# Replacements in a minibinder against a phosducin domain-containing protein

The target is a phosducin domain-containing protein from Panagrolaimidae.

Target sequence: MTDQLIAEQLLNAAKAVEKQVDAEIQRLDNLDDDGLEEIRRNRIAQMKEAARKRQDQEANGHGRVQELANGTDFFDAGKKSEKVVCHFFLPTVRKCEFVDACFEKLAQAHFGTRFVKINAEKVPNLIKMLRITHIPNICVIIDNKIANYLRVTDESGSEKDKLLAHIEKWLLNENGIEKLLLTKGK

Starting minibinder sequence: GPNIDFNSPKAVVFAGLVFFATKLADFTDEEIERPENVALAKKARDDFQETVKKARAEAPDSDAVDEGEEVYEKLKKMTPRELRDAARARVAGN

This is the structural model for those sequences.
């Protein structure tokens, strides 16, 4: 259906060309076949490139939440992935468990963004450099540059669904993700 | 928090120092005295100097590079055990 419509449009455009009738009919026939094959080849190429991009992202840790060991890993993550979201946590802070649960869902849903976490006790000099004064803290890194920070407070929501919605909407606003997938716009 | 560019001199020097620290912090007193690990400690120090040199070339007037050079001047006077101890302090956040 769509391929026939495209071929029909090409035929109409060819009729507008000031050429001999027989040459135009033969060119239209050939353009029809070549045009349809070109569209199919382009679609297959797009599918292959999308699969390759997904494989590369999986190799870089996308789809899961990785705990980073140190500040070198933090800067490396920002260089290897276009979009990185990092949760600075403390093991003794209960709210961080809720954020971790949100991150597991977000990482799977927003495969194009890399989600990581780092224990603030293991990176005190990084915490000082970034002037992080509240835990949990979420950092969005886009194109090797920190875009913004989110301080996760009780006003962000103490229930899992409200917290998830708050984080996902904030990430969209900061261009850390491309669309809402886990929340219904509530 | 500041909008840190990961290619800025401050970020580059900071990351280089963390990388230095992570290479040495886990060595025991016995391990750091082994000749192969003495060589590794010296290489880690020299790699940090190279990081600071590259940052200077890209940002000739940077205070962050000045600070990195000052740190290197301290590191080059240290024994392998002292380098390991400094690395541990950096990992622990001083």
């Amino acid at each position: 259906m769509t391929d026939q419509l495209i071929a029909e449009q090409l035929l109409n455009a060819a009729k507008a060309v000031e050429k001999q009738v027989d040459a135009e009919i033969q060119r239209l026939d050939n353009l029809d076949d070549d045009g349809l094959e070109e569209i199919r080849r382009n679609r297959i190429a797009q599918m292959k490139e999308a699969a390759r991009k997904r494989q590369d992202q999986e190799a870089n840790g996308h789809g899961r939440v990785q705990e980073l060991a140190n500040g070198t890993d933090f800067f490396d993550a920002g260089k290897k992935s276009e979009k990185v979201v990092c949760h600075f946590f403390l093991p003794t802070v209960r709210k961080c468990e809720f954020v971790d649960a949100c991150f597991e869902k977000l990482a799977q849903a927003h495969f194009g963004t890399r989600f990581v976490k780092i224990n603030a006790e293991k990176v005190p000099n990084l915490i000082k450099m970034l002037r992080i004064t509240h835990i949990p803290n979420i950092c969005v890194i886009i194109d090797n540059k920190i875009a913004n920070y989110l301080r996760v407070t009780d006003e962000s929501g103490s229930e899992k669904d409200k917290l998830l919605a708050h984080i996902e909407k904030w990430l969209l606003n900061e261009n850390g993700i491309e669309k809402l997938l886990l929340t219904k716009g509530k | 928090g500041p909008n840190i560019d990961f290619n800025s001199p401050k970020a580059v020097v900071f990351a280089g120092l963390v990388f230095f620290a992570t290479k040495l912090a886990d060595f025991t007193d016995e391990e750091i005295e082994r000749p192969e690990n003495v060589a590794l400690a010296k290489k880690a120090r020299d790699d940090f100097q190279e990081t600071v040199k590259k940052a200077r070339a890209e940002a000739p007037d940077s205070d962050a590079v000045d600070e990195g050079e000052e740190v290197y001047e301290k590191l080059k006077k240290m024994t392998p055990r002292e380098l390991r101890d400094a690395a541990r302090a950096r990992v622990a956040g001083n």

All structures and effects on binding described here are computed predictions, not laboratory measurements.

Mutant 1. F19T replaces binder Phe19, which sits in the first helix and rests against target Thr72. The modelled interface improves over the starting design. The new threonine hydrogen-bonds to Thr72, suggesting that a small polar partner suits this target hydroxyl better than an aromatic ring does. This mutant becomes the working design.

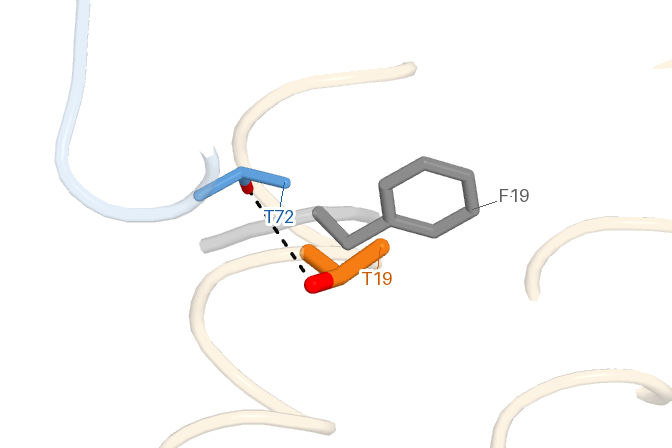
F19T beside target Thr72, with the old side chain in gray, the new one in orange and the target in blue. Each close-up shows one of several predicted models, with close polar atoms joined by dashes; the text goes by what most predictions agree on, which may be fewer bonds.

Mutant 2. F14L alters binder Phe14, a first-helix residue lying against target Phe75, Asn125 and Met129. The replacement is predicted to destabilize the complex severely, and the binder can no longer be placed reliably on the target. Leucine is still hydrophobic, so this patch probably needs the reach and flat face of the phenyl ring as well.

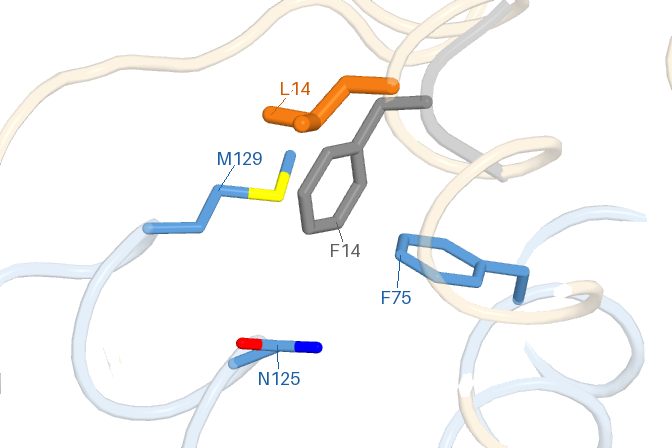
F14L with target Phe75, Asn125 and Met129.

Mutant 3. G93R changes a glycine in the binder's C-terminal loop that only grazes target Pro124, Asn125 and Lys128. Predicted binding is greatly reduced. With no dependable bound arrangement to inspect, the cause is uncertain. Arginine may bring too much bulk and positive charge close to target Lys128, or the loop may need the flexibility of glycine.

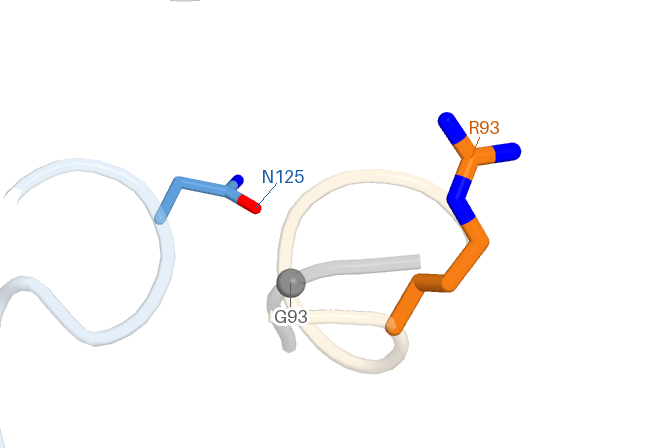
G93R near target Asn125.

Mutant 4. N7Q lengthens binder Asn7, a loop residue that touches and hydrogen-bonds to target Asn144. The modelled interface deteriorates. Gln7 loses the hydrogen bond and makes only glancing contact, while nearby packing rearranges: binder Ile4 gains target Ile146, for example, but binder Asp5 loses target Lys145. The extra methylene likely carries the amide out of bonding position.

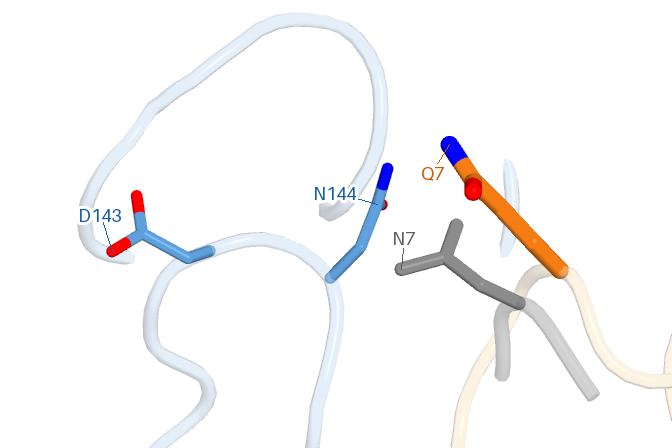
N7Q alongside target Asp143 and Asn144.

Mutant 5. P2Y+I4F+F14L changes three binder sites. Pro2, in the N-terminal loop, contacts target Leu130 and Arg131 and has a backbone hydrogen bond to Tyr149. Binder Ile4, in the short strand, touches target Met129 and pairs with the Ile146 backbone, while binder Phe14 meets target Phe75, Asn125 and Met129. The combination is predicted to be very harmful, and no credible complex emerges. F14L does this by itself, so the effects of the other replacements cannot be read here.

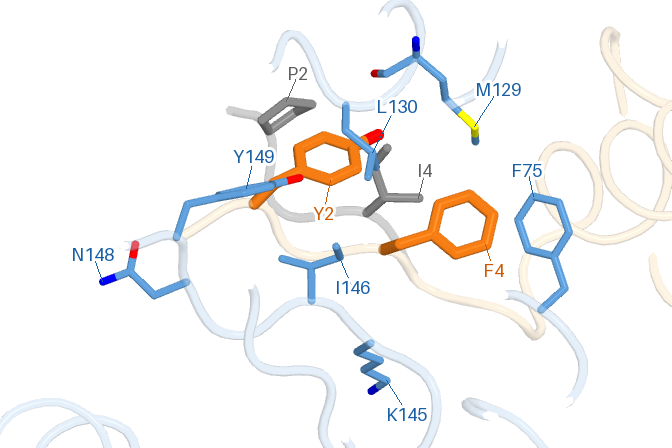
P2Y and I4F, with the mutant laid onto the earlier design's pose, among target residues including Met129, Leu130, Ile146 and Tyr149.

Mutant 6. G1M adds a side chain at the binder's N-terminus, where glycine lightly brushes target Leu130, Arg131 and Tyr149. Predicted binding is reduced. Met1 does settle against target Ile132 and Tyr149, so the contacts do not explain the decline. The working design still carries only F19T.

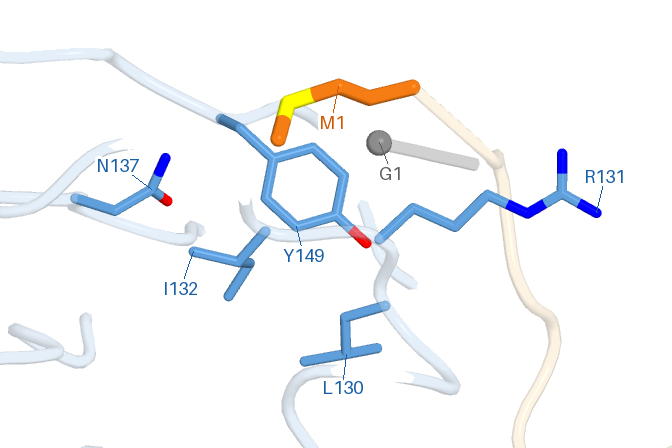
G1M with target Leu130, Arg131, Ile132, Asn137 and Tyr149.

Mutant 7. P2K replaces the binder proline that leans on target Leu130 and Arg131 and makes a backbone hydrogen bond to Tyr149. The modelled interface deteriorates sharply. Lys2 keeps none of these contacts and merely skims target Ile146, while binder Ile4 and Phe6 come against target Leu130. A long, positively charged side chain may be hard to accommodate near target Arg131.

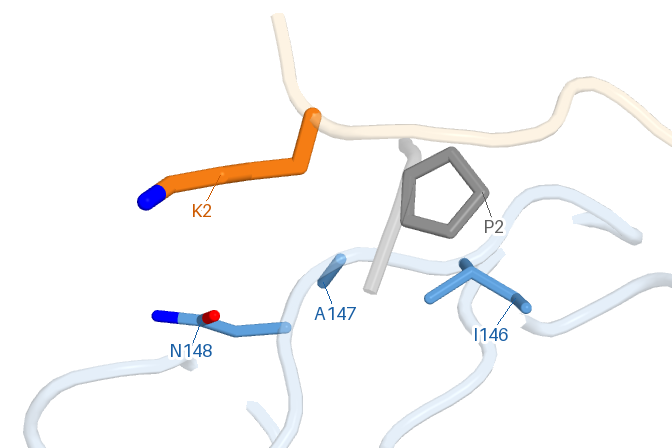
P2K, with the old binder laid onto the new pose, beside target Ile146, Ala147 and Asn148.

Mutant 8. A15W enlarges binder Ala15, whose methyl group projects from the first helix onto target Phe75. This is predicted to destabilize the complex strongly, leaving the binder without a well-defined position. The helix probably passes too close to the target here to leave room for an indole ring.

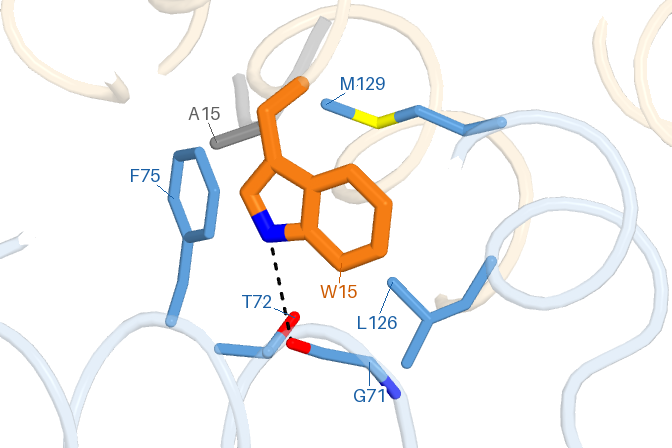
A15W among target Gly71, Thr72, Phe75, Leu126 and Met129.

Mutant 9. A11M extends binder Ala11, one turn earlier in the same helix, which only just reaches target Met129. Predicted binding is improved. Met11 lies against both target Phe75 and Met129, although binder Phe6 gives up its contact with the latter. The flexible, nonpolar side chain appears to fill space that alanine leaves empty. A11M joins the working design.

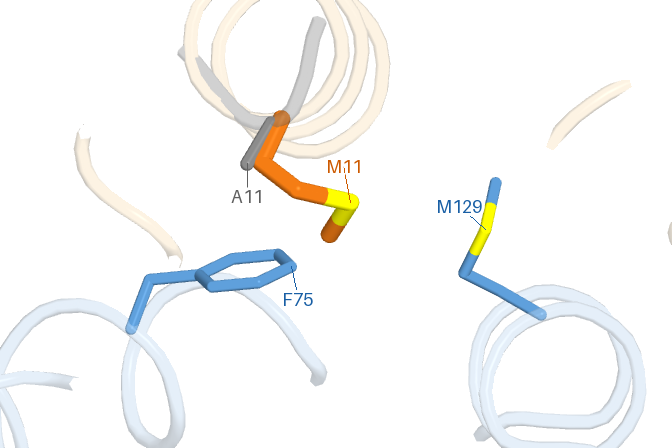
A11M with target Phe75 and Met129.

Mutant 10. R90F changes binder Arg90, in the fifth helix, whose link to the target is a backbone hydrogen bond with Asn125. The replacement is predicted to be helpful. Phe90 keeps that bond and also rests against Asn125. Elsewhere, binder Lys10 gains target Met129 and binder Phe14 gains target Leu126, while binder Pro2 trades its contacts with target Leu130 and Arg131, and its bond to Tyr149, for contact with Asn148. The benefit may come from the ring itself or from this wider resettling. R90F is carried forward.

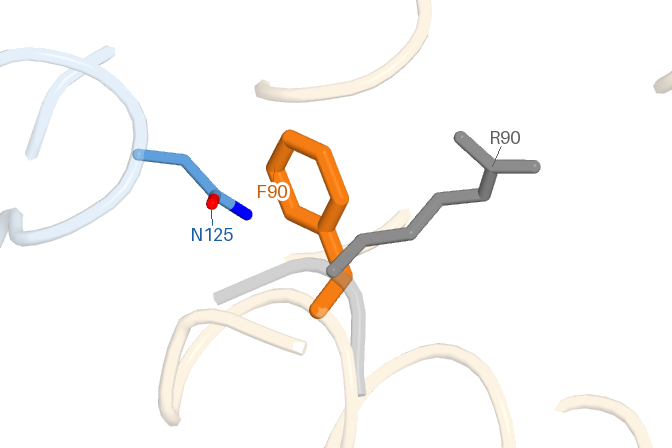
R90F next to target Asn125.

Mutant 11. F6L+T22D+V91L spans three parts of the binder. Loop residue Phe6 contacts target Phe74, Phe75, Ile141, Asn144 and Ile146, and bonds backbone to backbone with Asn144. In the binder's first helix, Thr22 touches target Asn70 and hydrogen-bonds to Thr72; in its fifth, Val91 grazes target Pro124. Together the replacements are predicted to stabilize the complex. Binder Leu6 keeps the backbone bond but contacts only target Asn144 and Ile146, and binder Leu91 remains peripheral. Asp22 retains the threonine's interactions and adds a hydrogen bond to the backbone of target Thr72. A carboxylate accepting a backbone NH near the start of a target helix is a plausible source of the gain, but no replacement is tested alone. All three enter the working design.

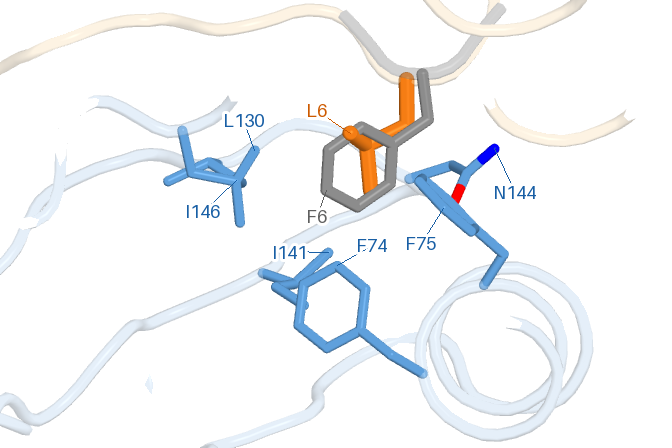
F6L with target Phe74, Phe75, Leu130, Ile141, Asn144 and Ile146.

Mutant 12. N3G+F14H+F90P alters binder Asn3, a strand residue paired with the backbone of target Ile146; binder Phe14, which meets target Phe75, Asn125, Leu126 and Met129; and binder Phe90, with its backbone bond to target Asn125. Predicted binding is much reduced, and the binder shifts on the target. Gly3 preserves the strand pairing, but His14 holds only target Met129 and Pro90 makes no consistent contact. A more polar ring in the hydrophobic patch and a proline in a helix could each contribute, though their effects cannot be separated.

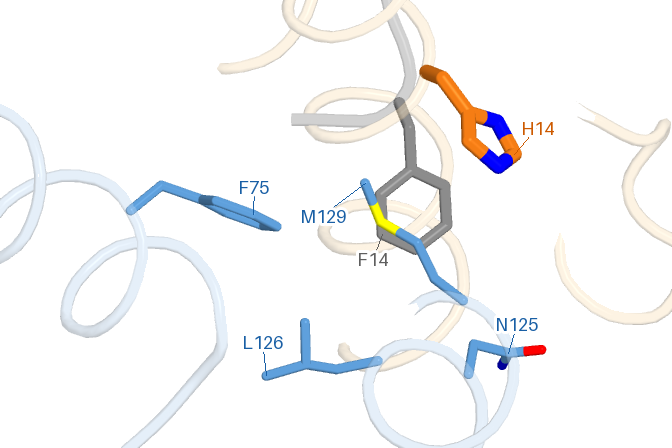
F14H with target Phe75, Asn125, Leu126 and Met129.

Mutant 13. L91R puts a charge in the binder's fifth helix, where Leu91 makes faint contact with target Pro124 and Asn125. Predicted binding is essentially unchanged. The Arg91 backbone now bonds to that of target Asn125, while binder Phe90 exchanges its own bond to that residue for packing. One hydrogen bond seems simply to stand in for another, and the working design keeps leucine.

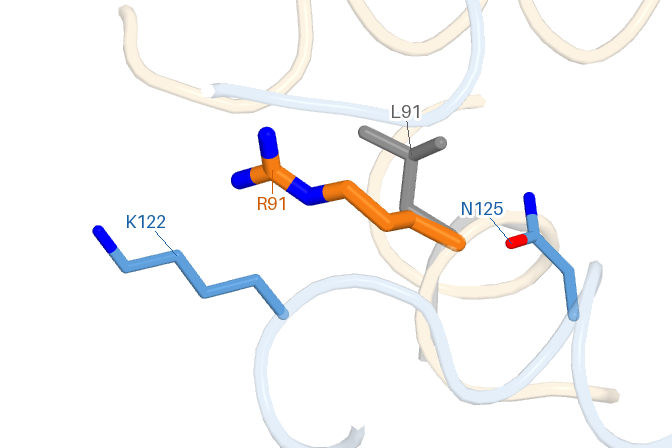
L91R near target Lys122 and Asn125.

Mutant 14. D22E lengthens binder Asp22, which touches target Asn70 and Thr72 and hydrogen-bonds to both the backbone and side chain of Thr72. The replacement is predicted to be harmless, with no clear benefit. Glu22 preserves those bonds and also reaches the backbone of target Gly71. Binder Thr19 regains a bond to target Thr72 that is by now missing from the working design, while binder Val18 loses target Phe75. Either acidic side chain apparently suits this site, and aspartate stays.

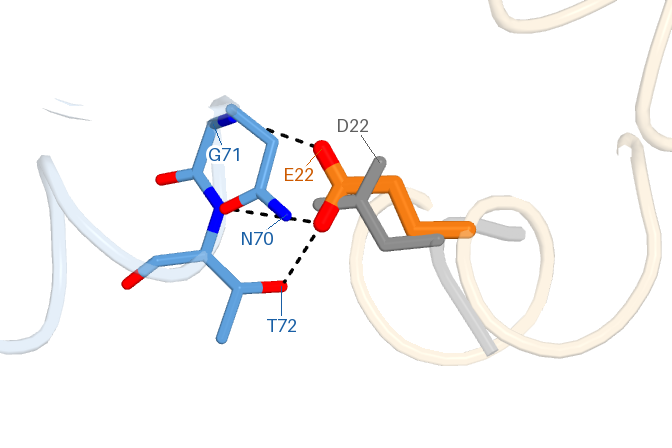
D22E beside target Asn70, Gly71 and Thr72.

Mutant 15. P2Y+N7Y+D22L replaces binder Pro2, now against target Asn148 and Tyr149, along with binder Asn7 and Asp22, which hydrogen-bond to target Asn144 and Thr72 respectively. The modelled interface deteriorates greatly, and the binder changes position. Tyr2 keeps the proline's partners, Tyr7 touches target Lys79 and Asn144, and Leu22 touches only target Asn70. The hydrogen bonds from positions 7 and 22 disappear, as does the pairing of binder Asn3 with target Ile146. Losing these polar anchors is a likely cause, although no single replacement can be blamed.

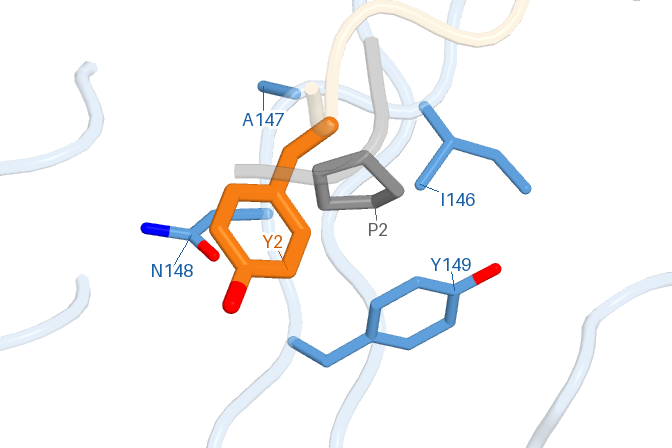
P2Y with target Ile146, Ala147, Asn148 and Tyr149.

Mutant 16. P2S places a small polar residue where binder Pro2 contacts target Asn148 and Tyr149. Predicted binding stays about the same. Ser2 only brushes target Ile146, Ala147 and Asn148, which suggests that the proline's packing contributes little in this design. The earlier penalty for lysine may reflect its length and charge, or the different contacts that position 2 makes in that background. The working design retains proline.

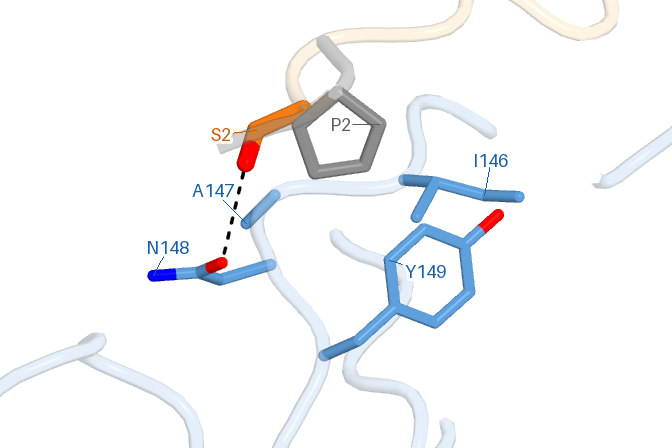
P2S with target Ile146, Ala147, Asn148 and Tyr149.

The best design of the series is mutant 11, which differs from the start by F6L+A11M+F19T+T22D+R90F+V91L. Its predicted binding is greatly improved over the starting design, and its interface is modelled with confidence.

Final sequence: GPNIDLNSPKMVVFAGLVTFADKLADFTDEEIERPENVALAKKARDDFQETVKKARAEAPDSDAVDEGEEVYEKLKKMTPRELRDAARAFLAGN

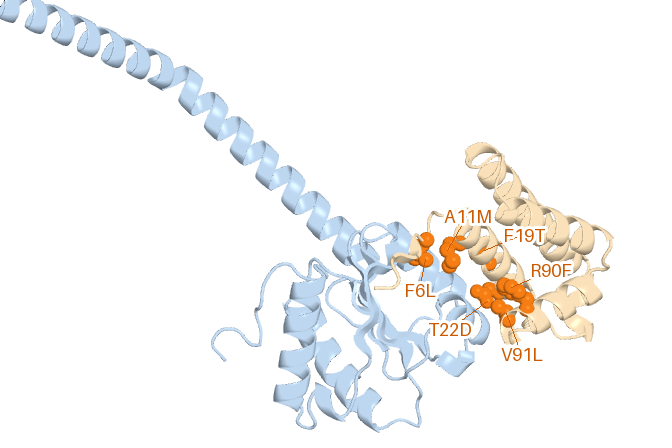
The whole final complex, with the target in pale blue, the binder in pale orange and the side chains that differ from the start as orange spheres.

The predictions favor a binder whose first helix covers the hydrophobic patch formed by target Phe75, Leu126 and Met129. On the binder, that means phenylalanine at 14, a long nonpolar side chain such as methionine at 11 and a small residue at 15, with Lys10 and Val18 adding contact on either side. Size has to match the site: leucine at 14 and tryptophan at 15 are each predicted to be very harmful.

Around this patch, the predictions favor well-placed hydrogen bonds. The backbone of binder residues 3, 4 and 6 pairs with target Ile146 and Asn144, and binder position 7 prefers asparagine to the longer glutamine. Near target Thr72, the favored binder residues are threonine over phenylalanine at 19 and a carboxylate at 22, where aspartate and glutamate do equally well, though their advantage over other residues rests on combined replacements.

At the binder's C-terminal end, the predictions favor phenylalanine over arginine at 90, beside target Asn125, and glycine at 93, which makes a backbone hydrogen bond to target Lys128 in the final design. Binder position 91 tolerates arginine and position 2 tolerates serine. The edges of the interface still need care, however, since methionine at 1, lysine at 2 and arginine at 93 each reduce predicted binding.